# Fitting a minibinder to a strand edge of NATD1

An exposed β-strand offers backbone hydrogen bonds only to a partner that lines up with it and accommodates the side chains on both faces. On protein NATD1 from Chrysomeloidea, those side chains mixed hydrophobic, polar and charged chemistry, as did the loops nearby.

Target sequence: MARFYTIRSNIINSAIIDCASKRIFKVRLDGSENYATVGYEQIDDNTYNLVHTNIPEELQGRGLGTILAQRIFEHLVNNNKKFKLTCEFLQNVYAKKFSDKYSAYVI

Starting minibinder, 78 residues: SLAERRLIAMVARSTARGIKRVRPEIPVSAHRDTITVTIDGKRTIITVTVDDGYAEYTVPGEIKDEFIRILAEIRAAQ

Computed backbone of the complex, before any changes:
Amino acid sequence: MARFYTIRSNIINSAIIDCASKRIFKVRLDGSENYATVGYEQIDDNTYNLVHTNIPEELQGRGLGTILAQRIFEHLVNNNKKFKLTCEFLQNVYAKKFSDKYSAYVI
Amino acid sequence: SLAERRLIAMVARSTARGIKRVRPEIPVSAHRDTITVTIDGKRTIITVTVDDGYAEYTVPGEIKDEFIRILAEIRAAQ
Repeated sequence: MARFYTIRSNIINSAIIDCASKRIFKVRLDGSENYATVGYEQIDDNTYNLVHTNIPEELQGRGLGTILAQRIFEHLVNNNKKFKLTCEFLQNVYAKKFSDKYSAYVI
Repeated sequence: SLAERRLIAMVARSTARGIKRVRPEIPVSAHRDTITVTIDGKRTIITVTVDDGYAEYTVPGEIKDEFIRILAEIRAAQ
């Protein structure tokens, strides 16, 4: 009898591109040439305000917002940055999924 | 749901594209929720589901370790 194994992997595995001249983070969603973007303001050297999010319509819903938020939050946390969530979309995802994990980093 | 099927298909296509990039010698295609690969002359089907931001691949034991290595290579190439 053939054995099968479940292998679990994050759907978004591309690096986050910090396009500082435009004040956006870009994340390529795998399987697509489309980018999700998060616009930001850098309040100071260690603090970001995440202002707005653009997810291509074909990729909206179904947990991709959670993936995007996870990648952005991990990026900031790994670089020891704090962040404010002016973006309502990210605030909602944070509240639903990440508040226990990242509360120390949210201002 | 249509949105879930679209996401699953996108993940399958993305994975197949990644395999072609890092292992151009491996025949691979994706259709809907499946990825078909030929490794050592044996055609194998990998089934894809999604779970709240995660891809879940159902992989036969014969290619499990190789597939894990391929995923790591795809990740490293990005």

All complexes described here were modelled, and the binding outcomes were predictions drawn from them, not measurements.

At the start, the binder's fourth strand paired with the target strand from Tyr5 to Ser9. Its first helix lay against target Ile11, Leu59 and Leu64, and its second covered target Tyr5 and Ile7. This design served as the first running best.

## Mutant 1

With tryptophan in place of Tyr54, glutamate in place of Ala55 and isoleucine in place of Leu71, the binder's predicted affinity decreased relative to the running best.

On the fourth strand, binder Tyr54 had rested against target Arg8, Ser9 and Asn10, while binder Ala55 paired with the backbone of that serine. Binder Leu71, in the second helix, had only grazed target Ile7. The mutant could not be placed reliably, so no single replacement could be blamed.

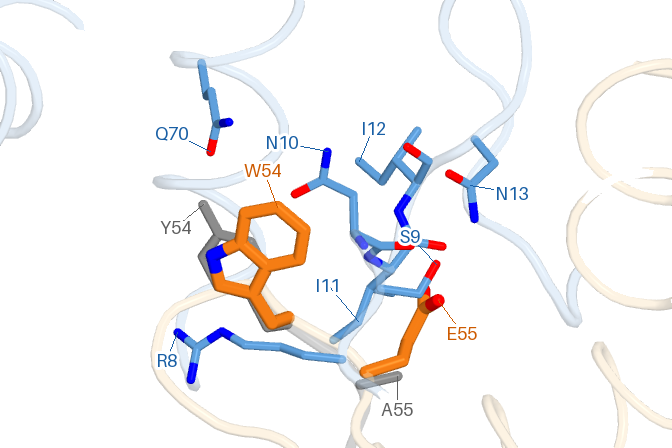
Glutamate in place of Ala55 and tryptophan in place of Tyr54, overlaid on the earlier pose, with old side chains gray, new ones orange and target residues, including Arg8, Ser9 and Asn10, blue. Here and below, any dashes link polar atoms that lie close in one sampled model; some don't hold up in repeat predictions, and the text doesn't count them.

## Mutant 2

What isoleucine in place of Glu4, tryptophan in place of Leu7 and asparagine in place of Arg17 produced was much weaker predicted binding.

All three sat in the binder's first helix. Its Leu7 had contacted target Leu64, while its Glu4 brushed target Arg62 and its Arg17 brushed target Gly31 and Ser32. Tryptophan may have been too bulky for the leucine's space, but no dependable complex emerged to check this.

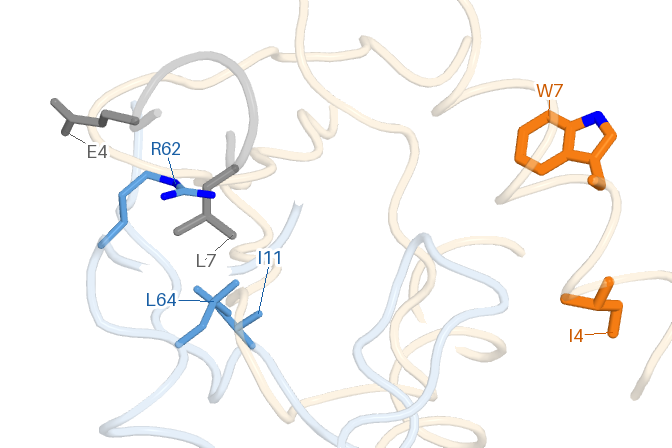
Tryptophan in place of Leu7 and isoleucine in place of Glu4, overlaid on the earlier pose near target Ile11, Arg62 and Leu64.

## Mutant 3

Phenylalanine in place of Ala3, tryptophan in place of Tyr54 and arginine in place of Ala55: predicted to be unfavorable for binding.

Binder Ala3, in the first helix, had made no lasting contact, and the mutant's position on the target was uncertain. Opposite charges at binder position 55 had now accompanied a loss, suggesting crowding at the paired strands, although the tryptophan common to both mutants could equally have been responsible.

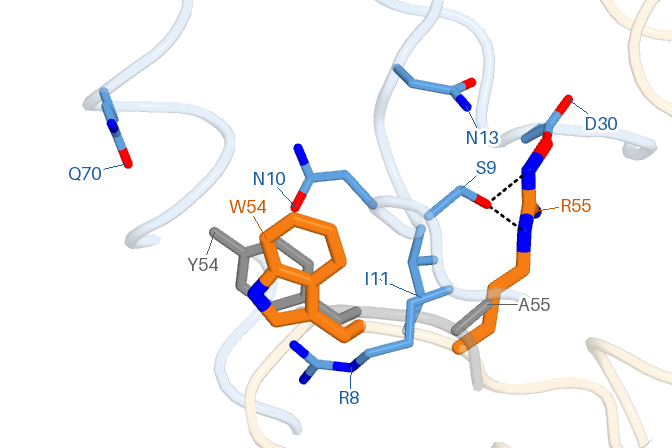
Arginine in place of Ala55 and tryptophan in place of Tyr54, near target Arg8, Ser9, Asn10 and Ile11.

## Mutant 4

With glycine in place of Ala55, aspartate in place of Glu56 and arginine in place of Lys64, the binder was predicted to underperform the running best.

Binder Glu56, on the fourth strand, had formed a salt bridge with target Arg8, and binder Lys64, in the second helix, had leaned on target Tyr5. The new contacts could not be established. Glycine's flexibility may have loosened the pairing strand.

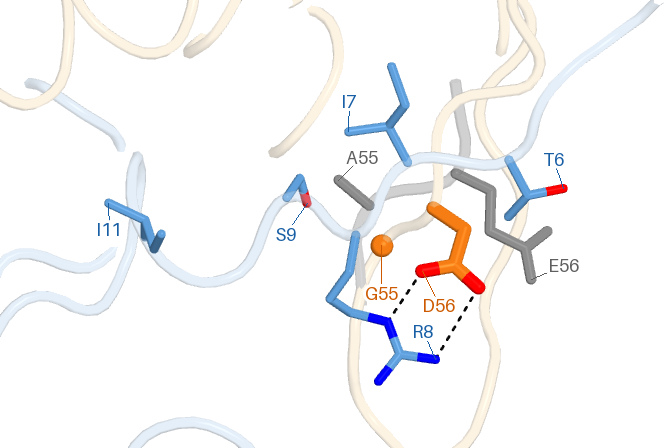
Aspartate in place of Glu56 and glycine in place of Ala55, beside target Thr6, Ile7, Arg8 and Ser9.

## Mutant 5

With aspartate in place of Glu4, predicted affinity stayed at about the level of the running best.

Binder Glu4 had scarcely reached target Arg62, and the shorter acid made no persistent contact. There was apparently little to lose in this arrangement, and the replacement was not kept.

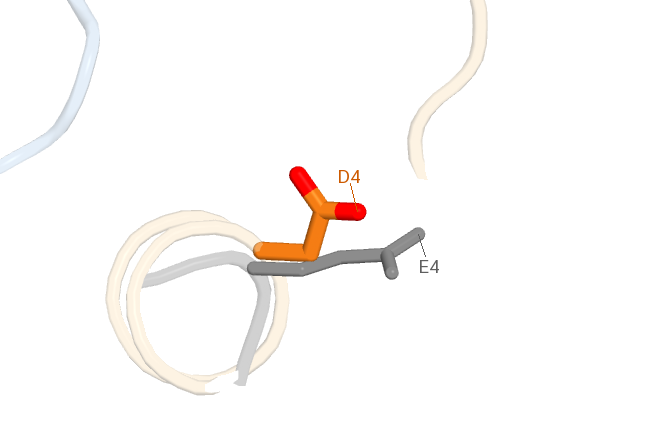
Aspartate in place of Glu4, with the old binder overlaid on the new pose and no target residue close enough to draw.

## Mutant 6

What glutamine in place of Asp52, methionine in place of Tyr57 and serine in place of Arg75 produced was far weaker computed binding.

Binder Asp52, in the loop before the fourth strand, had formed a salt bridge with target Lys97. Binder Tyr57 had paired with and covered target Ile7, while binder Arg75, in the second helix, hydrogen-bonded to target Ser9 and touched target Asn13. Losing either charge or the aromatic ring could have mattered, but no trustworthy pose was available to tell.

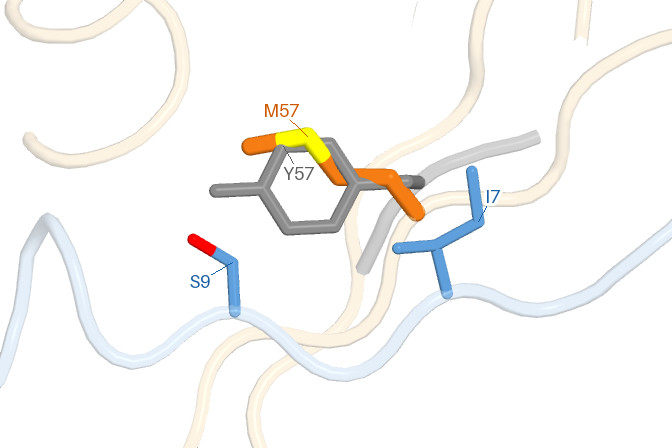
Methionine in place of Tyr57, beside target Ile7 and Ser9.

## Mutant 7

Histidine in place of Thr44: essentially no predicted effect on binding.

Neither side chain at this position on the binder's third strand stayed in touch with the target, which probably explained the result. The starting design remained the running best.

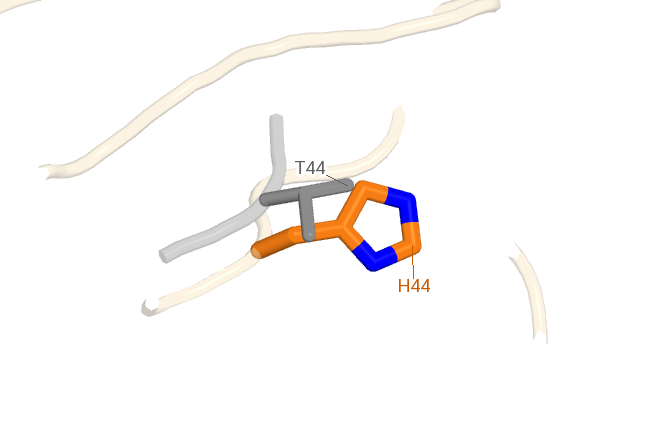
Histidine in place of Thr44, with no target residue near enough to show.

## Mutant 8

With aspartate in place of Glu56, the binder was predicted to outperform the running best by a wide margin.

The aspartate kept the salt bridge to target Arg8 and the contact with target Thr6, but no longer lay against the arginine. Elsewhere, binder Arg6 gained a backbone hydrogen bond with target Arg62, binder Met10 met that same residue, and binder Leu7 reached target Ile11. Binder Arg75 lost its hydrogen bond to target Ser9.

A shorter acid may have held the charge pair at less cost in flexibility. The same replacement had appeared in mutant 4, where its companions evidently masked the benefit. Asp56 was carried forward in the new running best.

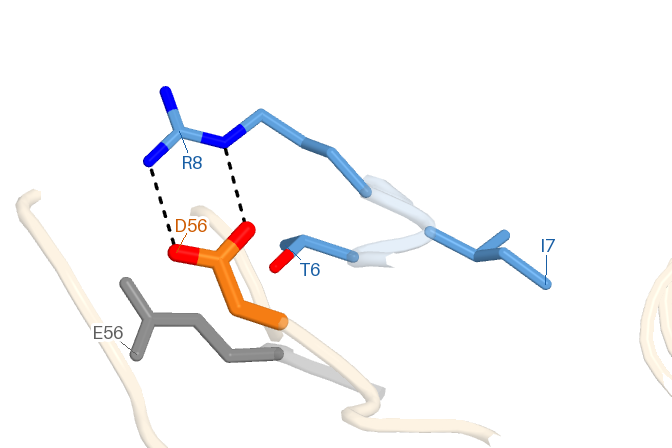
Aspartate in place of Glu56, beside target Thr6, Ile7 and Arg8.

## Mutant 9

With serine in place of Gly53, modelled affinity fell below that of the running best.

This binder loop position kept its backbone hydrogen bond to target Ile11 and now also touched target Leu64. However, binder Leu7 lost that leucine, and binder Ala3 and Arg6 let go of target Arg62. Even a small side chain seemed to displace the first helix, and gains such as binder Met10 meeting target Asn34 did not compensate.

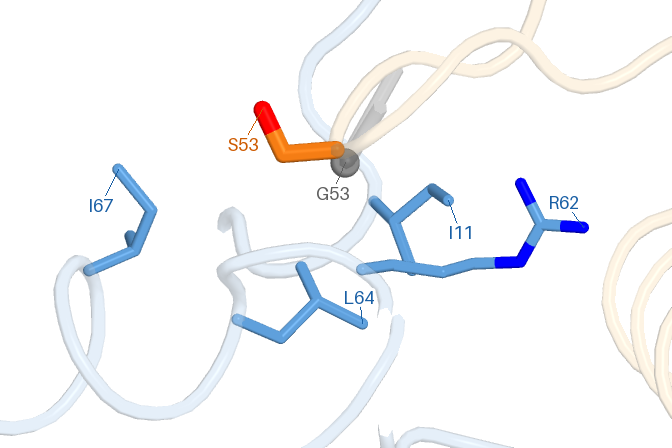
Serine in place of Gly53, with the old binder overlaid on the new pose near target Ile11, Arg62, Leu64 and Ile67.

## Mutant 10

What lysine in place of Asp51 produced was practically unaltered predicted binding.

Binder Asp51, on the third strand, had formed a salt bridge with target Arg8, which the lysine only skimmed. Binder Asp52 also lost its bridge to target Lys97, and binder Val59 its contact with target Ile7. These interactions appeared dispensable, perhaps because binder Asp56 still engaged the arginine. The lysine was not retained.

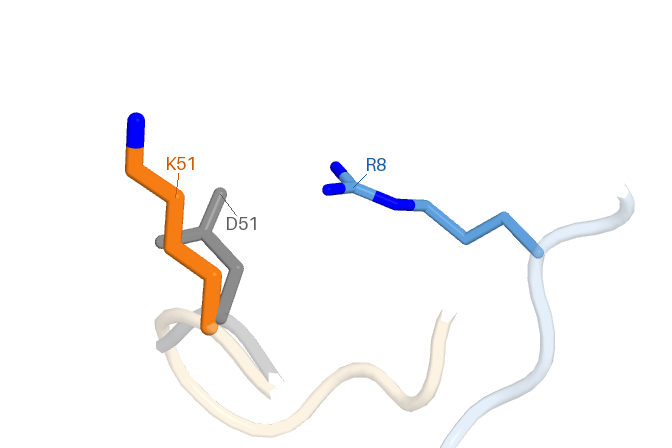
Lysine in place of Asp51, near target Arg8.

## Mutant 11

Isoleucine in place of Asp51, tyrosine in place of Asp56 and methionine in place of Pro60: predicted to be strongly unfavorable.

The isoleucine found no stable partner, and the tyrosine lay against target Thr6 and Arg8 without offering a charge. The methionine preserved the proline's contact with target Phe4. Unlike mutant 10, this one left target Arg8 with neither acidic partner, a plausible cause of the loss. Binder Arg6, Leu7 and Met10 also lost contacts with target Arg62.

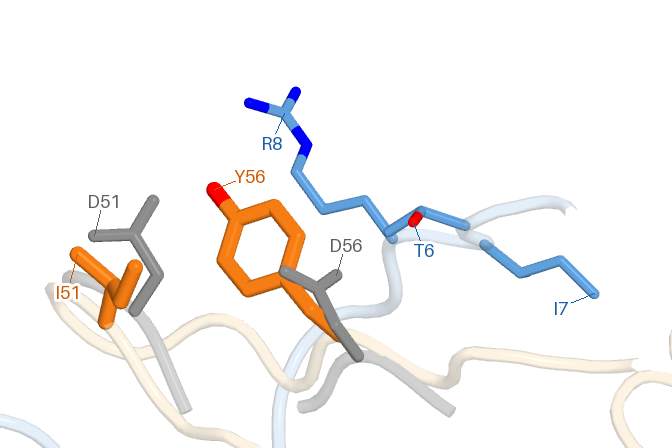
Tyrosine in place of Asp56 and isoleucine in place of Asp51, near target Thr6, Ile7 and Arg8.

## Mutant 12

With threonine in place of Ser29, aspartate in place of Thr49 and arginine in place of Lys64, the binder was predicted to far outperform the running best.

Binder position 49, on the third strand, went from having no regular contact to forming a salt bridge with target Arg62. Binder Glu4 now bridged to that arginine too, while binder Ala3 and Arg6 released it. Binder Leu7 exchanged target Ile11 for target Leu59.

Position 29, on the binder's first strand, stayed out of the interface, and binder Arg64 rested on target Tyr5 as the lysine had. Surrounding target Arg62 with acids was the likeliest explanation, though no replacement was isolated. All three joined Asp56 in the running best.

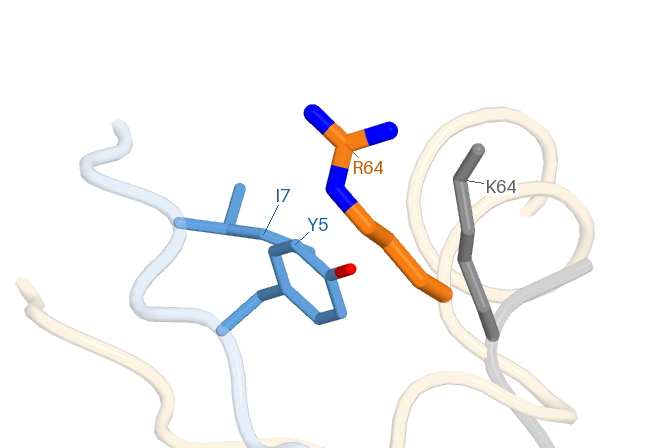
Arginine in place of Lys64, beside target Tyr5 and Ile7.

## Mutant 13

With methionine in place of Leu7, glutamate in place of Asp49 and tyrosine in place of Asp52, predicted affinity dropped sharply from the running best.

Binder position 7 moved from target Leu59, Gly61 and Arg62 to target Leu64. The glutamate lost the salt bridge to target Arg62 despite keeping the charge. Binder Asp52 had paired with that arginine's backbone, whereas the tyrosine merely grazed target Thr66 and Lys97. Binder Gly53 returned to target Ile11, suggesting that the arrangement around the arginine had come undone.

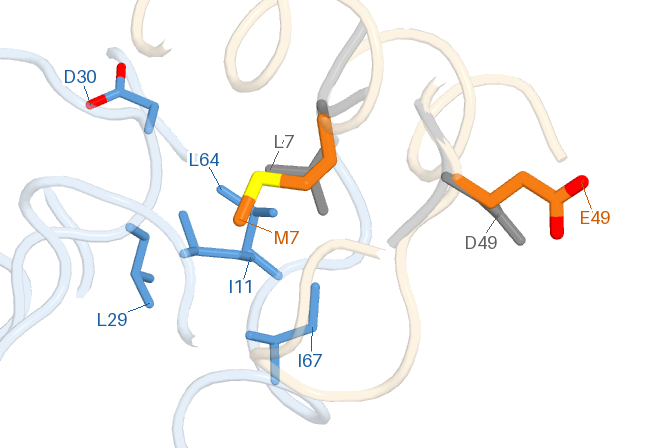
Methionine in place of Leu7 and glutamate in place of Asp49, with the old binder overlaid on the new pose near target Ile11, Leu29 and Leu64.

## Mutant 14

What tyrosine in place of Gly53, tryptophan in place of Tyr54 and asparagine in place of Tyr57 produced was much weaker modelled binding.

Binder Gly53 had hydrogen-bonded to the backbone of target Arg62. Binder Tyr54 had covered target Arg8, Ser9, Asn10 and Ile67, and binder Tyr57 had paired with target Ile7. The mutant had no well-defined placement. Bulk at the turn and asparagine's poor strand-forming tendency were both possible causes.

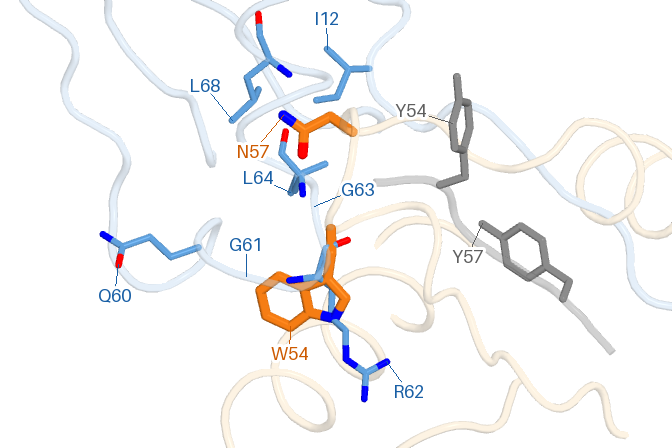
Tryptophan in place of Tyr54 and asparagine in place of Tyr57, overlaid on the earlier pose with target Ile12, Gln60, Arg62 and Leu64.

## Mutant 15

Glycine in place of Ala30, lysine in place of Ala55 and lysine in place of Arg64: computed to be highly unfavorable.

Binder Lys55 kept the backbone bond to target Ser9 and spread its contacts from target Ile11 to Ser9 and Asn10 as well. Binder Lys64 still touched target Tyr5, but binder Glu4 lost target Arg62 and binder Leu7 lost target Leu59. The longer side chain at position 55 may have shifted the first helix. Alternatively, the glycine, though outside the interface, may have destabilized the binder's first strand.

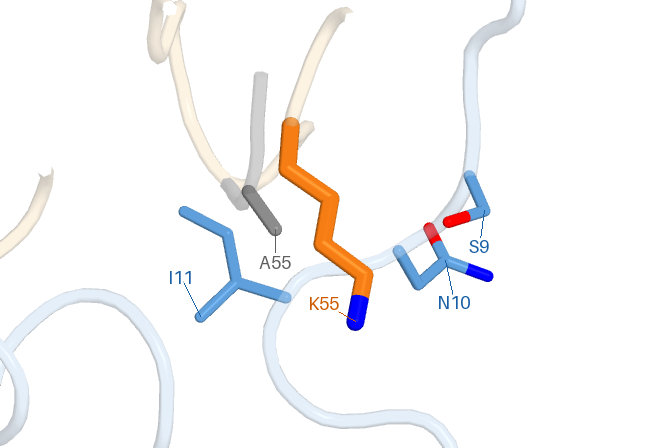
Lysine in place of Ala55, beside target Ser9, Asn10 and Ile11.

## Mutant 16

With glutamine in place of Asp52, serine in place of Tyr54 and glutamine in place of Val59, the binder was expected to fall far short of the running best.

Binder Asp52 had bonded to the backbone of target Arg62, and binder Val59 had paired with target Tyr5 while touching target Ile7. Trading the valine and the broad tyrosine ring for polar groups probably stripped useful packing from the fourth strand, although the resulting complex was too uncertain to interpret.

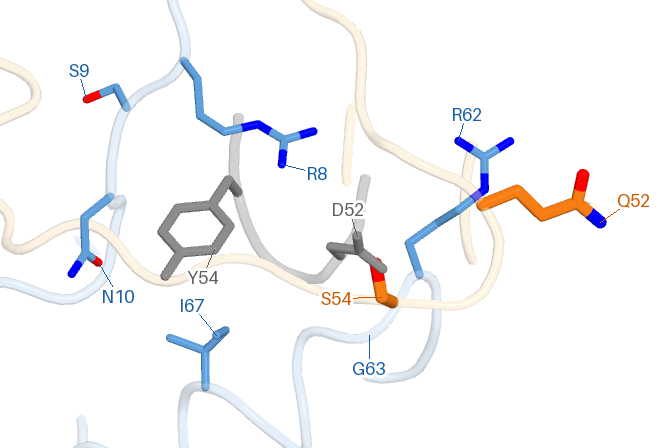
Serine in place of Tyr54 and glutamine in place of Asp52, overlaid on the earlier pose near target Arg8, Asn10, Arg62 and Ile67.

## Mutant 17

With aspartate in place of Glu4, aspartate in place of Val11 and proline in place of Ser14, predicted affinity decreased greatly relative to the running best.

No reliable pose was obtained. Binder Val11 had contacted target Ile11, a poor neighbor for a charge. Binder Ser14 had only brushed the target loop from Leu29 to Ser32, but proline could have disrupted the first helix. Shortening binder Glu4, harmless in mutant 5, may also have mattered now that it bridged to target Arg62.

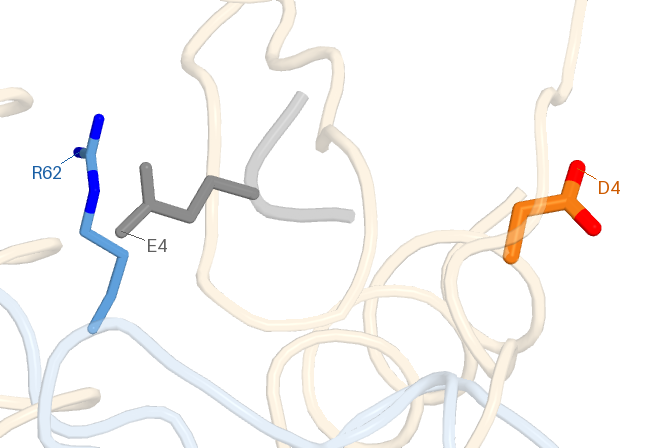
Aspartate in place of Glu4, overlaid on the earlier pose near target Arg62.

## The resulting design and what the target favored

The best design overall was mutant 12, predicted to bind far better than the start. It carried threonine in place of Ser29, aspartate in place of Thr49, aspartate in place of Glu56 and arginine in place of Lys64.

Final sequence: SLAERRLIAMVARSTARGIKRVRPEIPVTAHRDTITVTIDGKRTIITVDVDDGYADYTVPGEIRDEFIRILAEIRAAQ

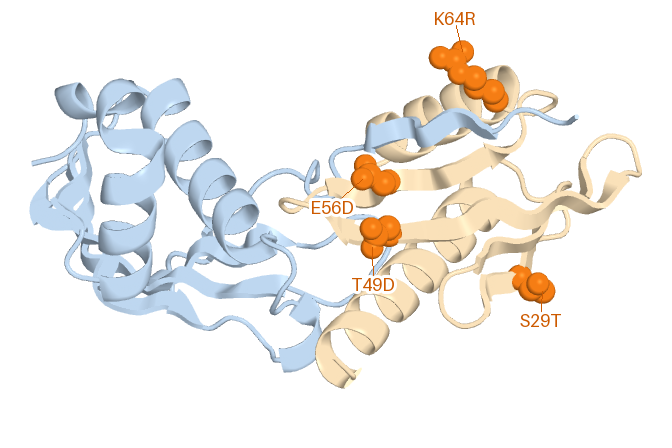
The whole final complex, with the target pale blue, the binder pale orange and side chains that differ from the start as orange spheres.

The predictions favored an intact strand pairing, with binder Ala55, Tyr57, Val59 and Gly61 bonded through their backbones to target Ser9, Ile7, Tyr5 and Arg3. The clearest side-chain preferences in the binder, each tested alone, were a short acid at position 56, facing target Arg8, and glycine over serine at position 53. With Asp56 present, the binder's acid at position 51 was expendable.

Combined replacements gave less certain support for binder Asp49 and Glu4 around target Arg62, whose backbone was held by the binder loop at positions 52 and 53. They also pointed to keeping tyrosine at binder positions 54 and 57, alanine at 55, and aliphatic side chains at 7, 11 and 59, facing target Leu59, Ile11 and Ile7 respectively.

On the same combined evidence, the predictions argued against long charged residues or glycine at binder position 55, tryptophan at 54, an acid or proline on the first helix's hydrophobic contact face, and leaving either target Arg8 or target Arg62 without an acidic partner.